# A helical minibinder against bacterial immunity protein 51

The surface this binder covers on immunity protein 51, from a bacterial polymorphic toxin system, runs from a pair of loops, across some strand residues, to the helices around the C-terminus. It mixes acidic side chains with hydrophobic patches and exposed backbone. The binder, 75 residues long, lays two helices over it. All structures here are modeled, so every effect on binding is a prediction, not a measurement.

Target sequence: MNLIKLIKYFRSGGTFENFCLSQSINMDSEVVEIYMTKPFGINNELGFFEIEKTEAKIEYYFNGKMYFNLFDFFYFLDAIEEANIGISLTDEKLAQVLFDYAINDA

Starting binder: SEEEKEEIIKEFKKEAFELYREIQKLIRETGREIAEEVGFEDEEDRQEFFYNVRALRLNLYFVVKEIIEEAKELL

The two are predicted to dock like this:
Amino acid sequence: MNLIKLIKYFRSGGTFENFCLSQSINMDSEVVEIYMTKPFGINNELGFFEIEKTEAKIEYYFNGKMYFNLFDFFYFLDAIEEANIGISLTDEKLAQVLFDYAINDA
Amino acid sequence: SEEEKEEIIKEFKKEAFELYREIQKLIRETGREIAEEVGFEDEEDRQEFFYNVRALRLNLYFVVKEIIEEAKELL
């Protein structure tokens, strides 16, 4: 799963509940966070981790890979909703905007 | 009752993490506004600033977690 595919999933009617079921994510978690493997790239693999496991670490080592925190899942979903209101961005352009923000602007 | 206490804590957690999410967004927006006003000349200084903004944003989790634990002790 990468950022472009994640955007496509939620723009095509995917729900947070169904996504969590498909990824075996605990929906009862206080926050689900989205991480990206290092070194950074727009097509890099994403990791989805409950905040209780990551303890809000900026970098999280899991299963032989180093992950970097991008944003929480609700921030991501809000960003998609805002993008749908304004100028219609392609999934690829929206992914680039979100990637640049997450990596460069906190 | 224990059931009433559990329901109060559950609702408090929901509200606390809704606030956590809103403060996350506010911290990101404020960080971008400060960076625009400062106008960093050195990209390394800009990246260090945003690294600290990210650290502040993510460490808010521990503050929220402590407040929830304090609420549990009061009930």

Each design is built from and compared with the parent sequence, meaning the best one so far. Replacements always refer to the binder.

## Helix 2 and the target's C-terminal end

The first design combines Y20E, R32A, F50Q and R54Y. In the parent, Tyr20 touches target Val31, Arg32 lies against target Tyr101 and Asp105, and Phe50 covers target Asp105 and Ala106. Arg54 rests on the target's Ile58, Phe68 and Ala106 and hydrogen-bonds to its backbone at Ala102 and Ile103. The set is predicted to impair binding severely. No reliable docking emerges, so the loss cannot be traced to any one replacement.

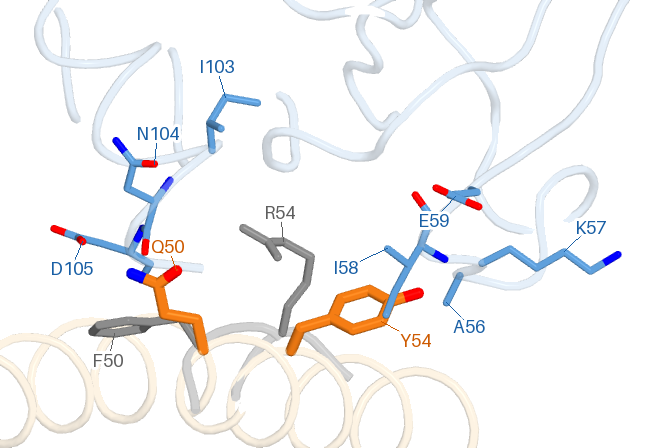
R54Y and F50Q laid onto the parent's pose near target Ile58, Ile103 and Asp105, with old side chains gray, new ones orange and target residues blue. In every panel, a dashed line is a polar contact in that particular model; a bond that most other predictions lack is treated as absent in the text.

A55V enlarges a residue that only grazes target Ile58. Predicted binding is essentially unchanged, and the parent stays. Valine makes the same glancing contact, apparently adding little buried surface.

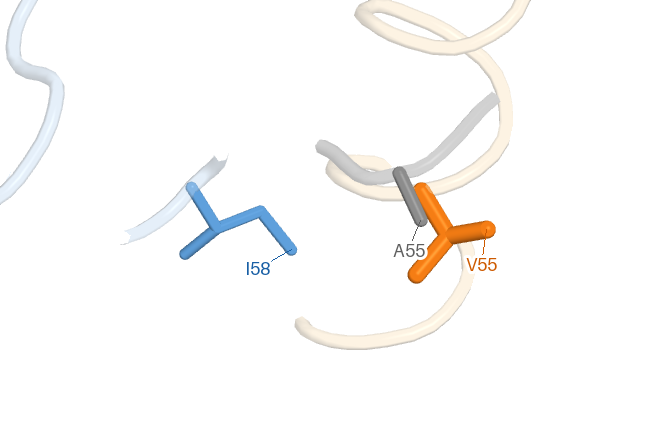
A55V beside target Ile58.

Y51L, L58F, Y61L and F62R come together. Tyr51 contacts target Ile58; Leu58, target Ala56, Ile58 and Asn69; Tyr61, target Ile51, Glu55 and Ala56; and Phe62, target Glu55. This design is predicted to impair binding greatly, and its placement becomes uncertain. Some of this hydrophobic strip probably helps seat helix 2.

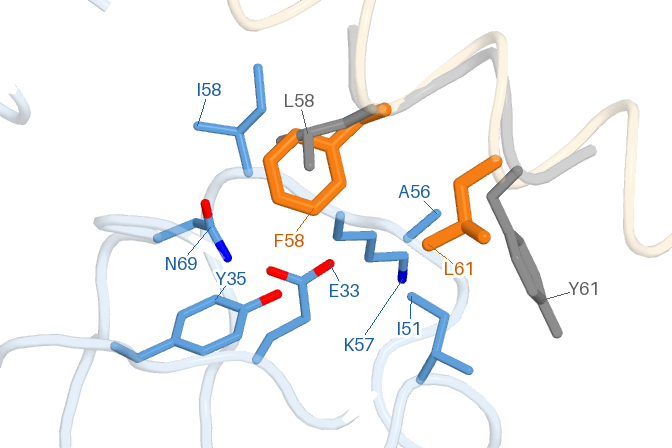
L58F and Y61L near target Ile51, Ala56, Ile58 and Asn69.

F62D alone replaces the ring lying against target Glu55. It is predicted to leave binding about the same and is not kept. Aspartate finds no lasting partner, which suggests that the ring contributes little.

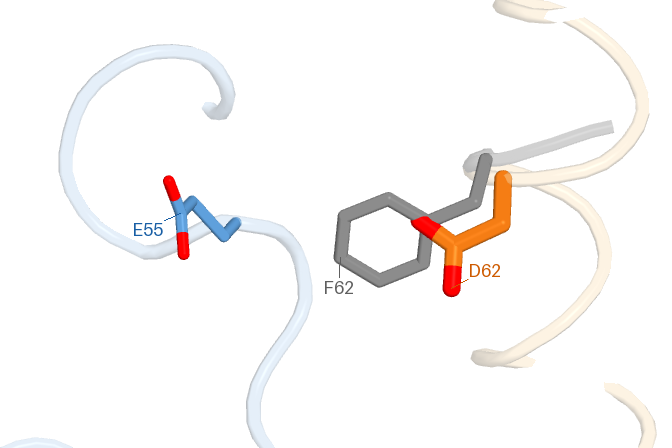
F62D beside target Glu55.

R28I and R57Q replace arginines that both hydrogen-bond to the target backbone at Ala106; Arg28 also bonds to the backbone of target Leu70 and touches target Tyr75. The prediction hardly moves, so the parent stands. Ile28 settles against target Tyr101 and Ala106, while Gln57 has no stable contact. New packing may offset the lost hydrogen bonds.

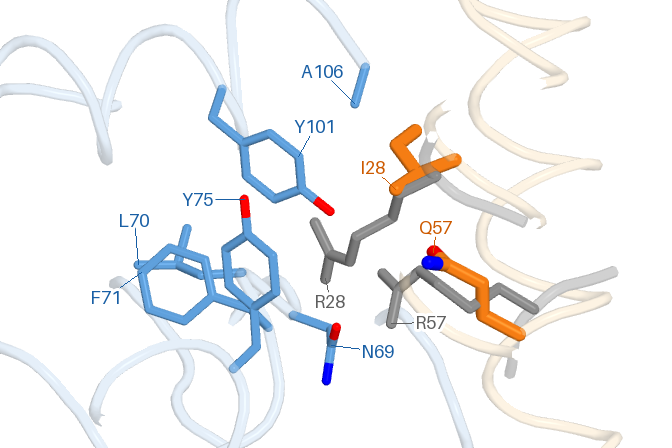
R28I and R57Q with target Leu70, Tyr75, Tyr101 and Ala106.

## Around target Ile58 and Asn69

The next design carries R21P, E22K, R54K and F62Y. Arg21 touches target Phe74, Glu22 has no regular partner, Arg54 bonds to the backbone of target Ala102 and Ile103, and Phe62 meets target Glu55. Together they are predicted to improve binding, and all four enter the parent sequence. Lys54 now hydrogen-bonds to target Asn69 and the backbone of Asn69 and Leu70. Pro21 keeps the contact with target Phe74, Tyr62 adds target Ala56, and Lys22 stays free. Lysine's compact charged tip may suit this strand, though its effect is not isolated.

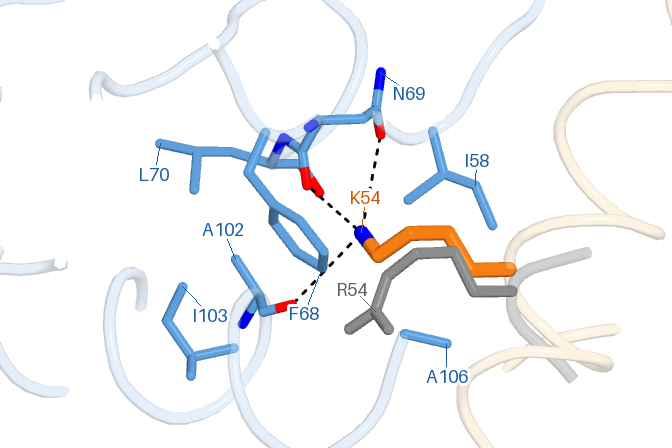
R54K among target Ile58, Phe68, Asn69, Leu70, Ala102 and Ile103.

L58K puts a charge where leucine lies against target Glu33, Ala56, Ile58 and Asn69. The replacement is predicted to impair binding and is dropped. Lys58 forms a salt bridge with target Glu33, but both it and binder Arg57 lose contacts with target Asn69, and binder Tyr61 loses its hydrogen bond to target Glu52. The ion pair may not repay those losses.

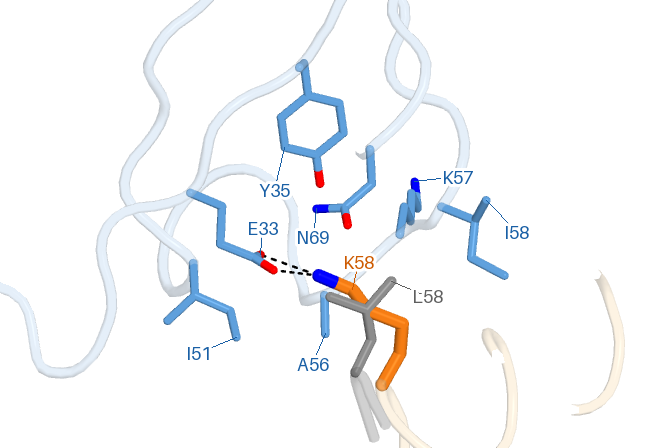
L58K with target Glu33, Ala56, Ile58 and Asn69.

The same L58K is then paired with Q24V, at a glutamine that just brushes target Asp72. The pair is predicted to improve binding, and both are carried forward. Lys58 now touches only target Ala56, while binder Tyr20, Lys22 and Lys25 gain contacts with target Ile51, Phe74 and Tyr75, respectively. Only Q24V separates this design from the previous one, so it accounts for the reversal. Valine itself still scarcely reaches the target and may act by changing how helix 1 sits.

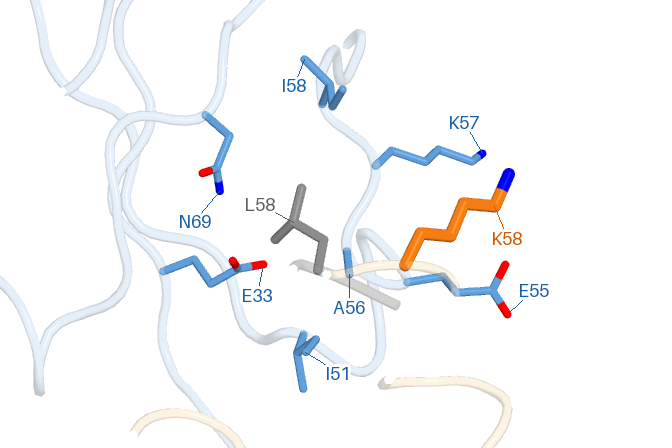
L58K near target Glu33, Glu55, Ala56 and Ile58.

E36K, at a position with no lasting target contact, is combined with A55V, at the edge of target Ile58. This combination is predicted to impair binding. Neither new side chain gains a partner, and binder Lys54 loses its hold on target Asn69. Since A55V was neutral earlier, suspicion falls on E36K, although the parent has changed in between.

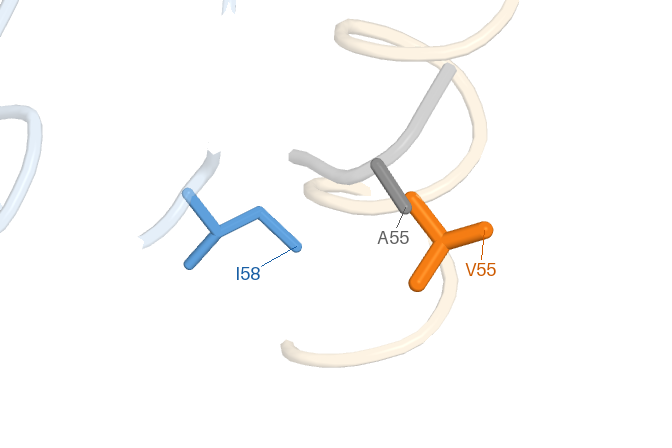
A55V next to target Ile58.

## The Phe74 patch and the interface rim

P21Y replaces the proline resting on target Phe74. It is predicted to impair binding, even though tyrosine keeps that contact, adds target Tyr75 and hydrogen-bonds to target Asp78. Binder Lys25 loses those same two partners, so the ring may simply displace a useful neighbor.

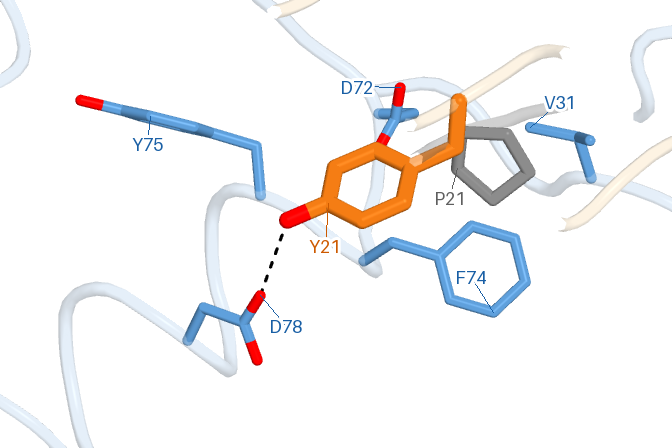
P21Y with target Phe74, Tyr75 and Asp78.

A16L alters a residue with no persistent target contact. No appreciable change in binding is predicted, and alanine stays. Leucine also fails to engage the target, which is the likely explanation.

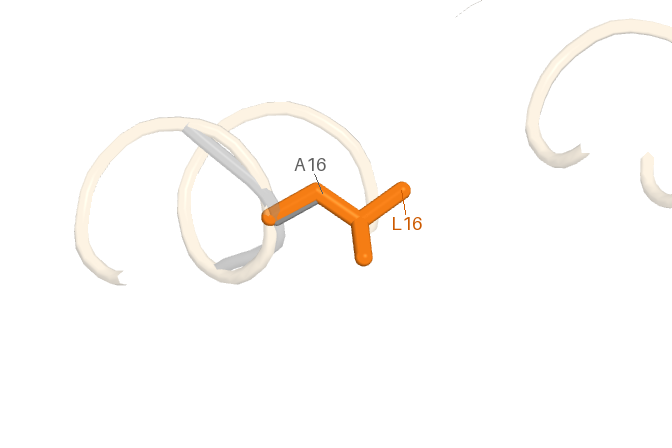
A16L, with no target residue close enough to draw.

Y62L removes a tyrosine that leans on and hydrogen-bonds to target Glu55. Predicted binding holds level, leaving the parent in place. Leucine makes no steady contact, while binder Lys13 gains a salt bridge to target Glu30. As with F62D, a ring here looks dispensable.

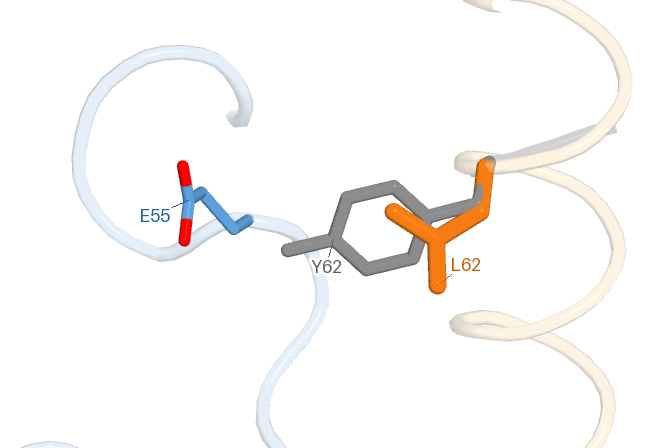
Y62L beside target Glu55.

## Across both binder helices

V24N, R28W, F50L and K54Q are made together. Val24 grazes target Asp72, Arg28 bonds to the backbone of target Leu70 and Ala106, Phe50 covers target Asp105 and Ala106, and Lys54 bonds to target Asn69, Leu70 and Ala106. The design is predicted to impair binding. Gln54 trades those hydrogen bonds for one to the backbone of target Ala102, Trp28 turns to target Tyr101, and Asn24 and Leu50 hardly engage. Binder Lys25 also loses its salt bridges. Removing positive charge from an acidic interface is one plausible cause among several.

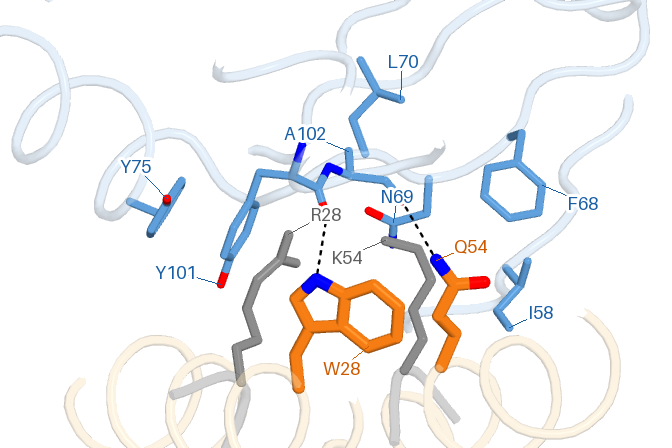
K54Q and R28W with target Phe68, Asn69, Leu70, Tyr101 and Ala102.

F50G and Y61N take the rings off target Asp105 and Ala106 at one end, and target Ile51, Glu55 and Ala56 at the other. They are predicted to impair binding sharply, leaving no dependable model of the complex. Lost packing and glycine's tendency to loosen helices could both contribute.

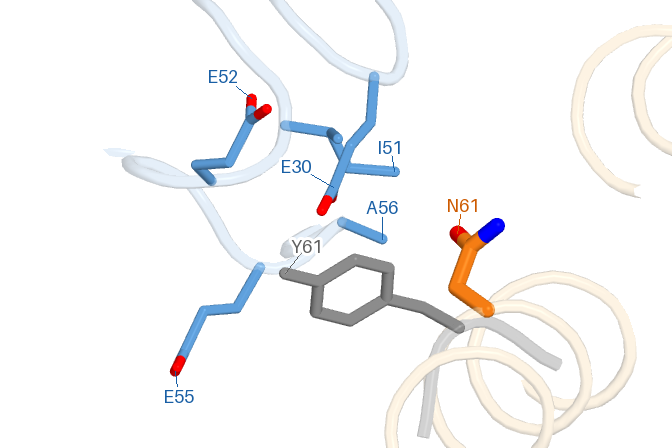
Y61N laid onto the parent's pose near target Ile51, Glu55 and Ala56.

Another design combines P21R, K22E, R28Y and A55V. Pro21 and Lys22 touch target Phe74, Arg28 bonds to the target backbone, and Ala55 skims target Ile58. Binding is predicted to stay much as it is, and none is retained. Arg21 and Glu22 keep target Phe74, with Arg21 also reaching target Val31 and the Glu30 backbone. Tyr28 lies on target Tyr75 and Val55 on target Ile58. These gains may balance the hydrogen bonds given up.

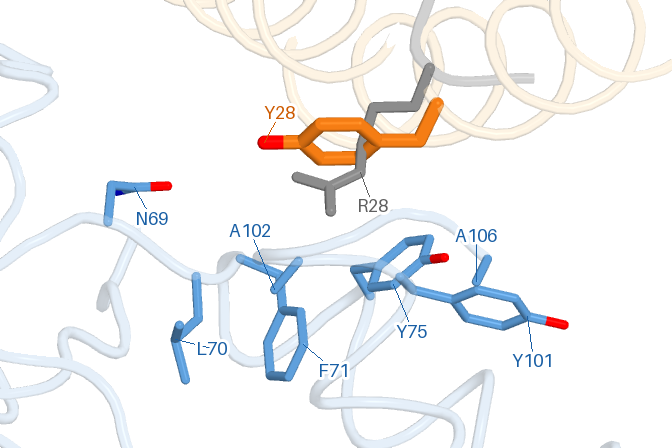
R28Y among target Leu70, Tyr75, Tyr101 and Ala106.

## The acidic helix and the flanking loops

K25R changes a lysine that lies on target Tyr75 and pairs with target Asp78 and Glu82. This replacement is predicted to improve binding and joins the parent sequence. Arginine keeps Tyr75 and Glu82 but not Asp78. Further along the helix, binder Glu29 gains a hydrogen bond to target Tyr101, and binder Arg32 one to the backbone of target Asp105. The longer side chain may hold its salt bridge while letting these neighbors settle.

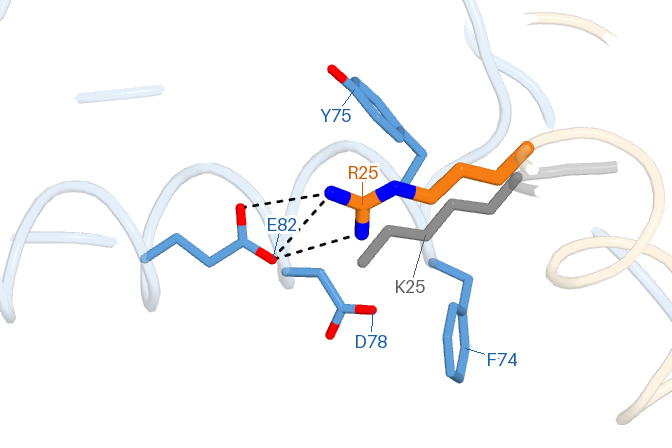
K25R with target Tyr75, Asp78 and Glu82.

F17L, Y20S, P21A and V24M remodel one stretch of helix 1. Phe17 covers target Glu30 and Val31, Tyr20 meets target Ile51, Pro21 sits on target Asp72 and Phe74, and Val24 brushes that same aspartate. The set is predicted to impair binding heavily. Leu17 and Ala21 still touch the target, but Ser20 and Met24 do not do so steadily, and the new hydrogen bonds from binder Glu29 and Arg32 disappear. Lost aromatic surface is a likely contributor.

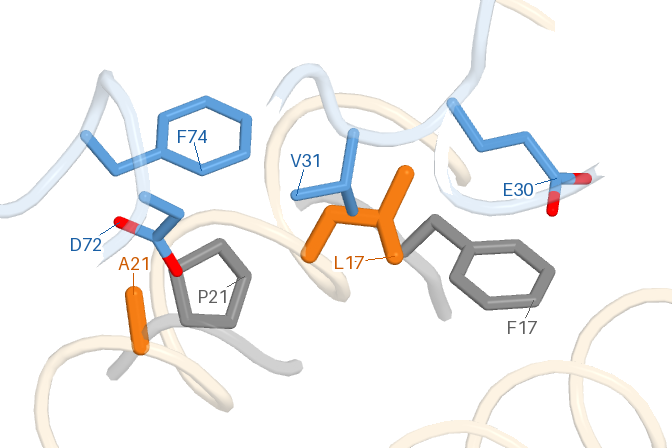
F17L and P21A with target Glu30, Val31, Asp72 and Phe74.

F17G removes only the side chain covering target Glu30 and Val31. This alone is predicted to impair binding severely. Glycine scarcely reaches the loop, and the distant hydrogen bonds from binder Glu29 and Arg32 vanish again. Phe17 probably anchors the helix, though glycine's flexibility may add to the damage.

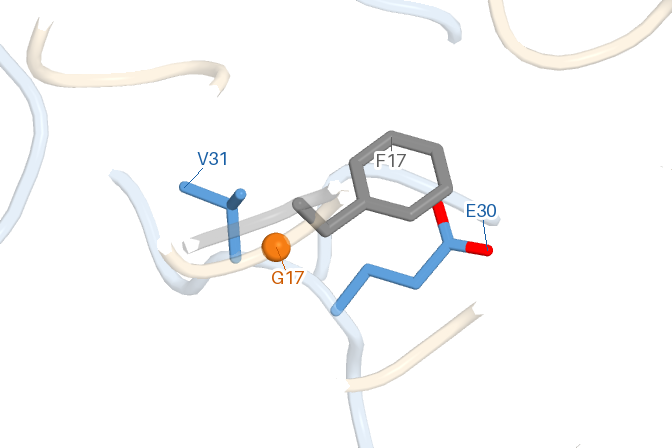
F17G beside target Glu30 and Val31.

K58R lengthens a side chain that touches only target Ala56. The predicted effect on binding is negligible, so lysine stays. Arginine adds contact with target Lys57 and a hydrogen bond to the backbone of target Glu55; the contacts do not explain why this brings no gain.

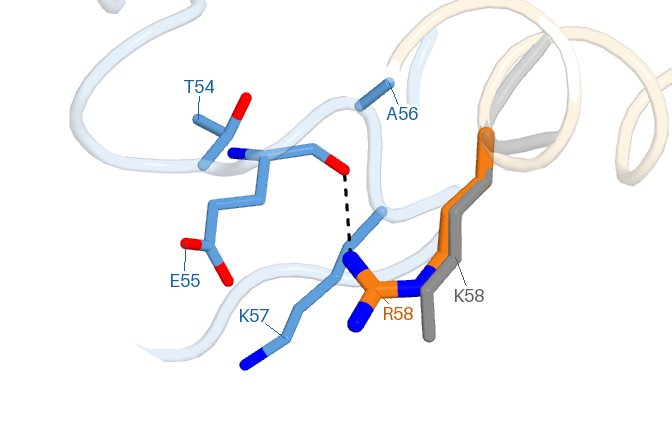
K58R with target Glu55, Ala56 and Lys57.

## The whole interface

The best design is the one that introduces K25R. It carries R21P, E22K, Q24V, K25R, R54K, L58K and F62Y, has a confidently modeled interface, and is predicted to improve binding greatly over the start.

Final binder: SEEEKEEIIKEFKKEAFELYPKIVRLIRETGREIAEEVGFEDEEDRQEFFYNVKALRKNLYYVVKEIIEEAKELL

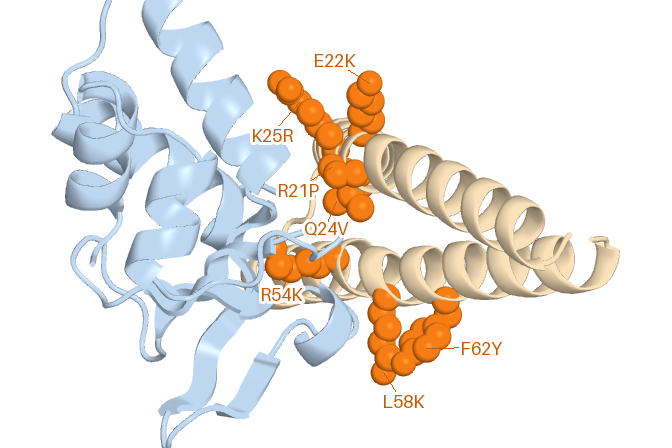
The final complex, with the target pale blue, the binder pale orange and side chains that differ from the start as orange spheres.

The predictions favor a binder that combines aromatic packing with well-placed positive charge. On helix 1, that means phenylalanine at 17 over target Glu30 and Val31, valine rather than glutamine at 24, and arginine at 25 against target Tyr75 and Glu82. On helix 2, they favor lysine at 54, bonding to target Asn69 and Leu70, flanked by rings at 50, 51 and 61, although this evidence comes from combined replacements.

Binder positions 16, 55 and 62 look tolerant, and 28 accepts isoleucine or tyrosine in the combinations tried. The predictions argue against stripping the rings from 17, or from 50 and 61 together, and against tyrosine at 21. Lysine in place of leucine at 58 is favored only alongside Val24. On this surface, a new salt bridge or hydrogen bond is best judged together with what its neighbors lose.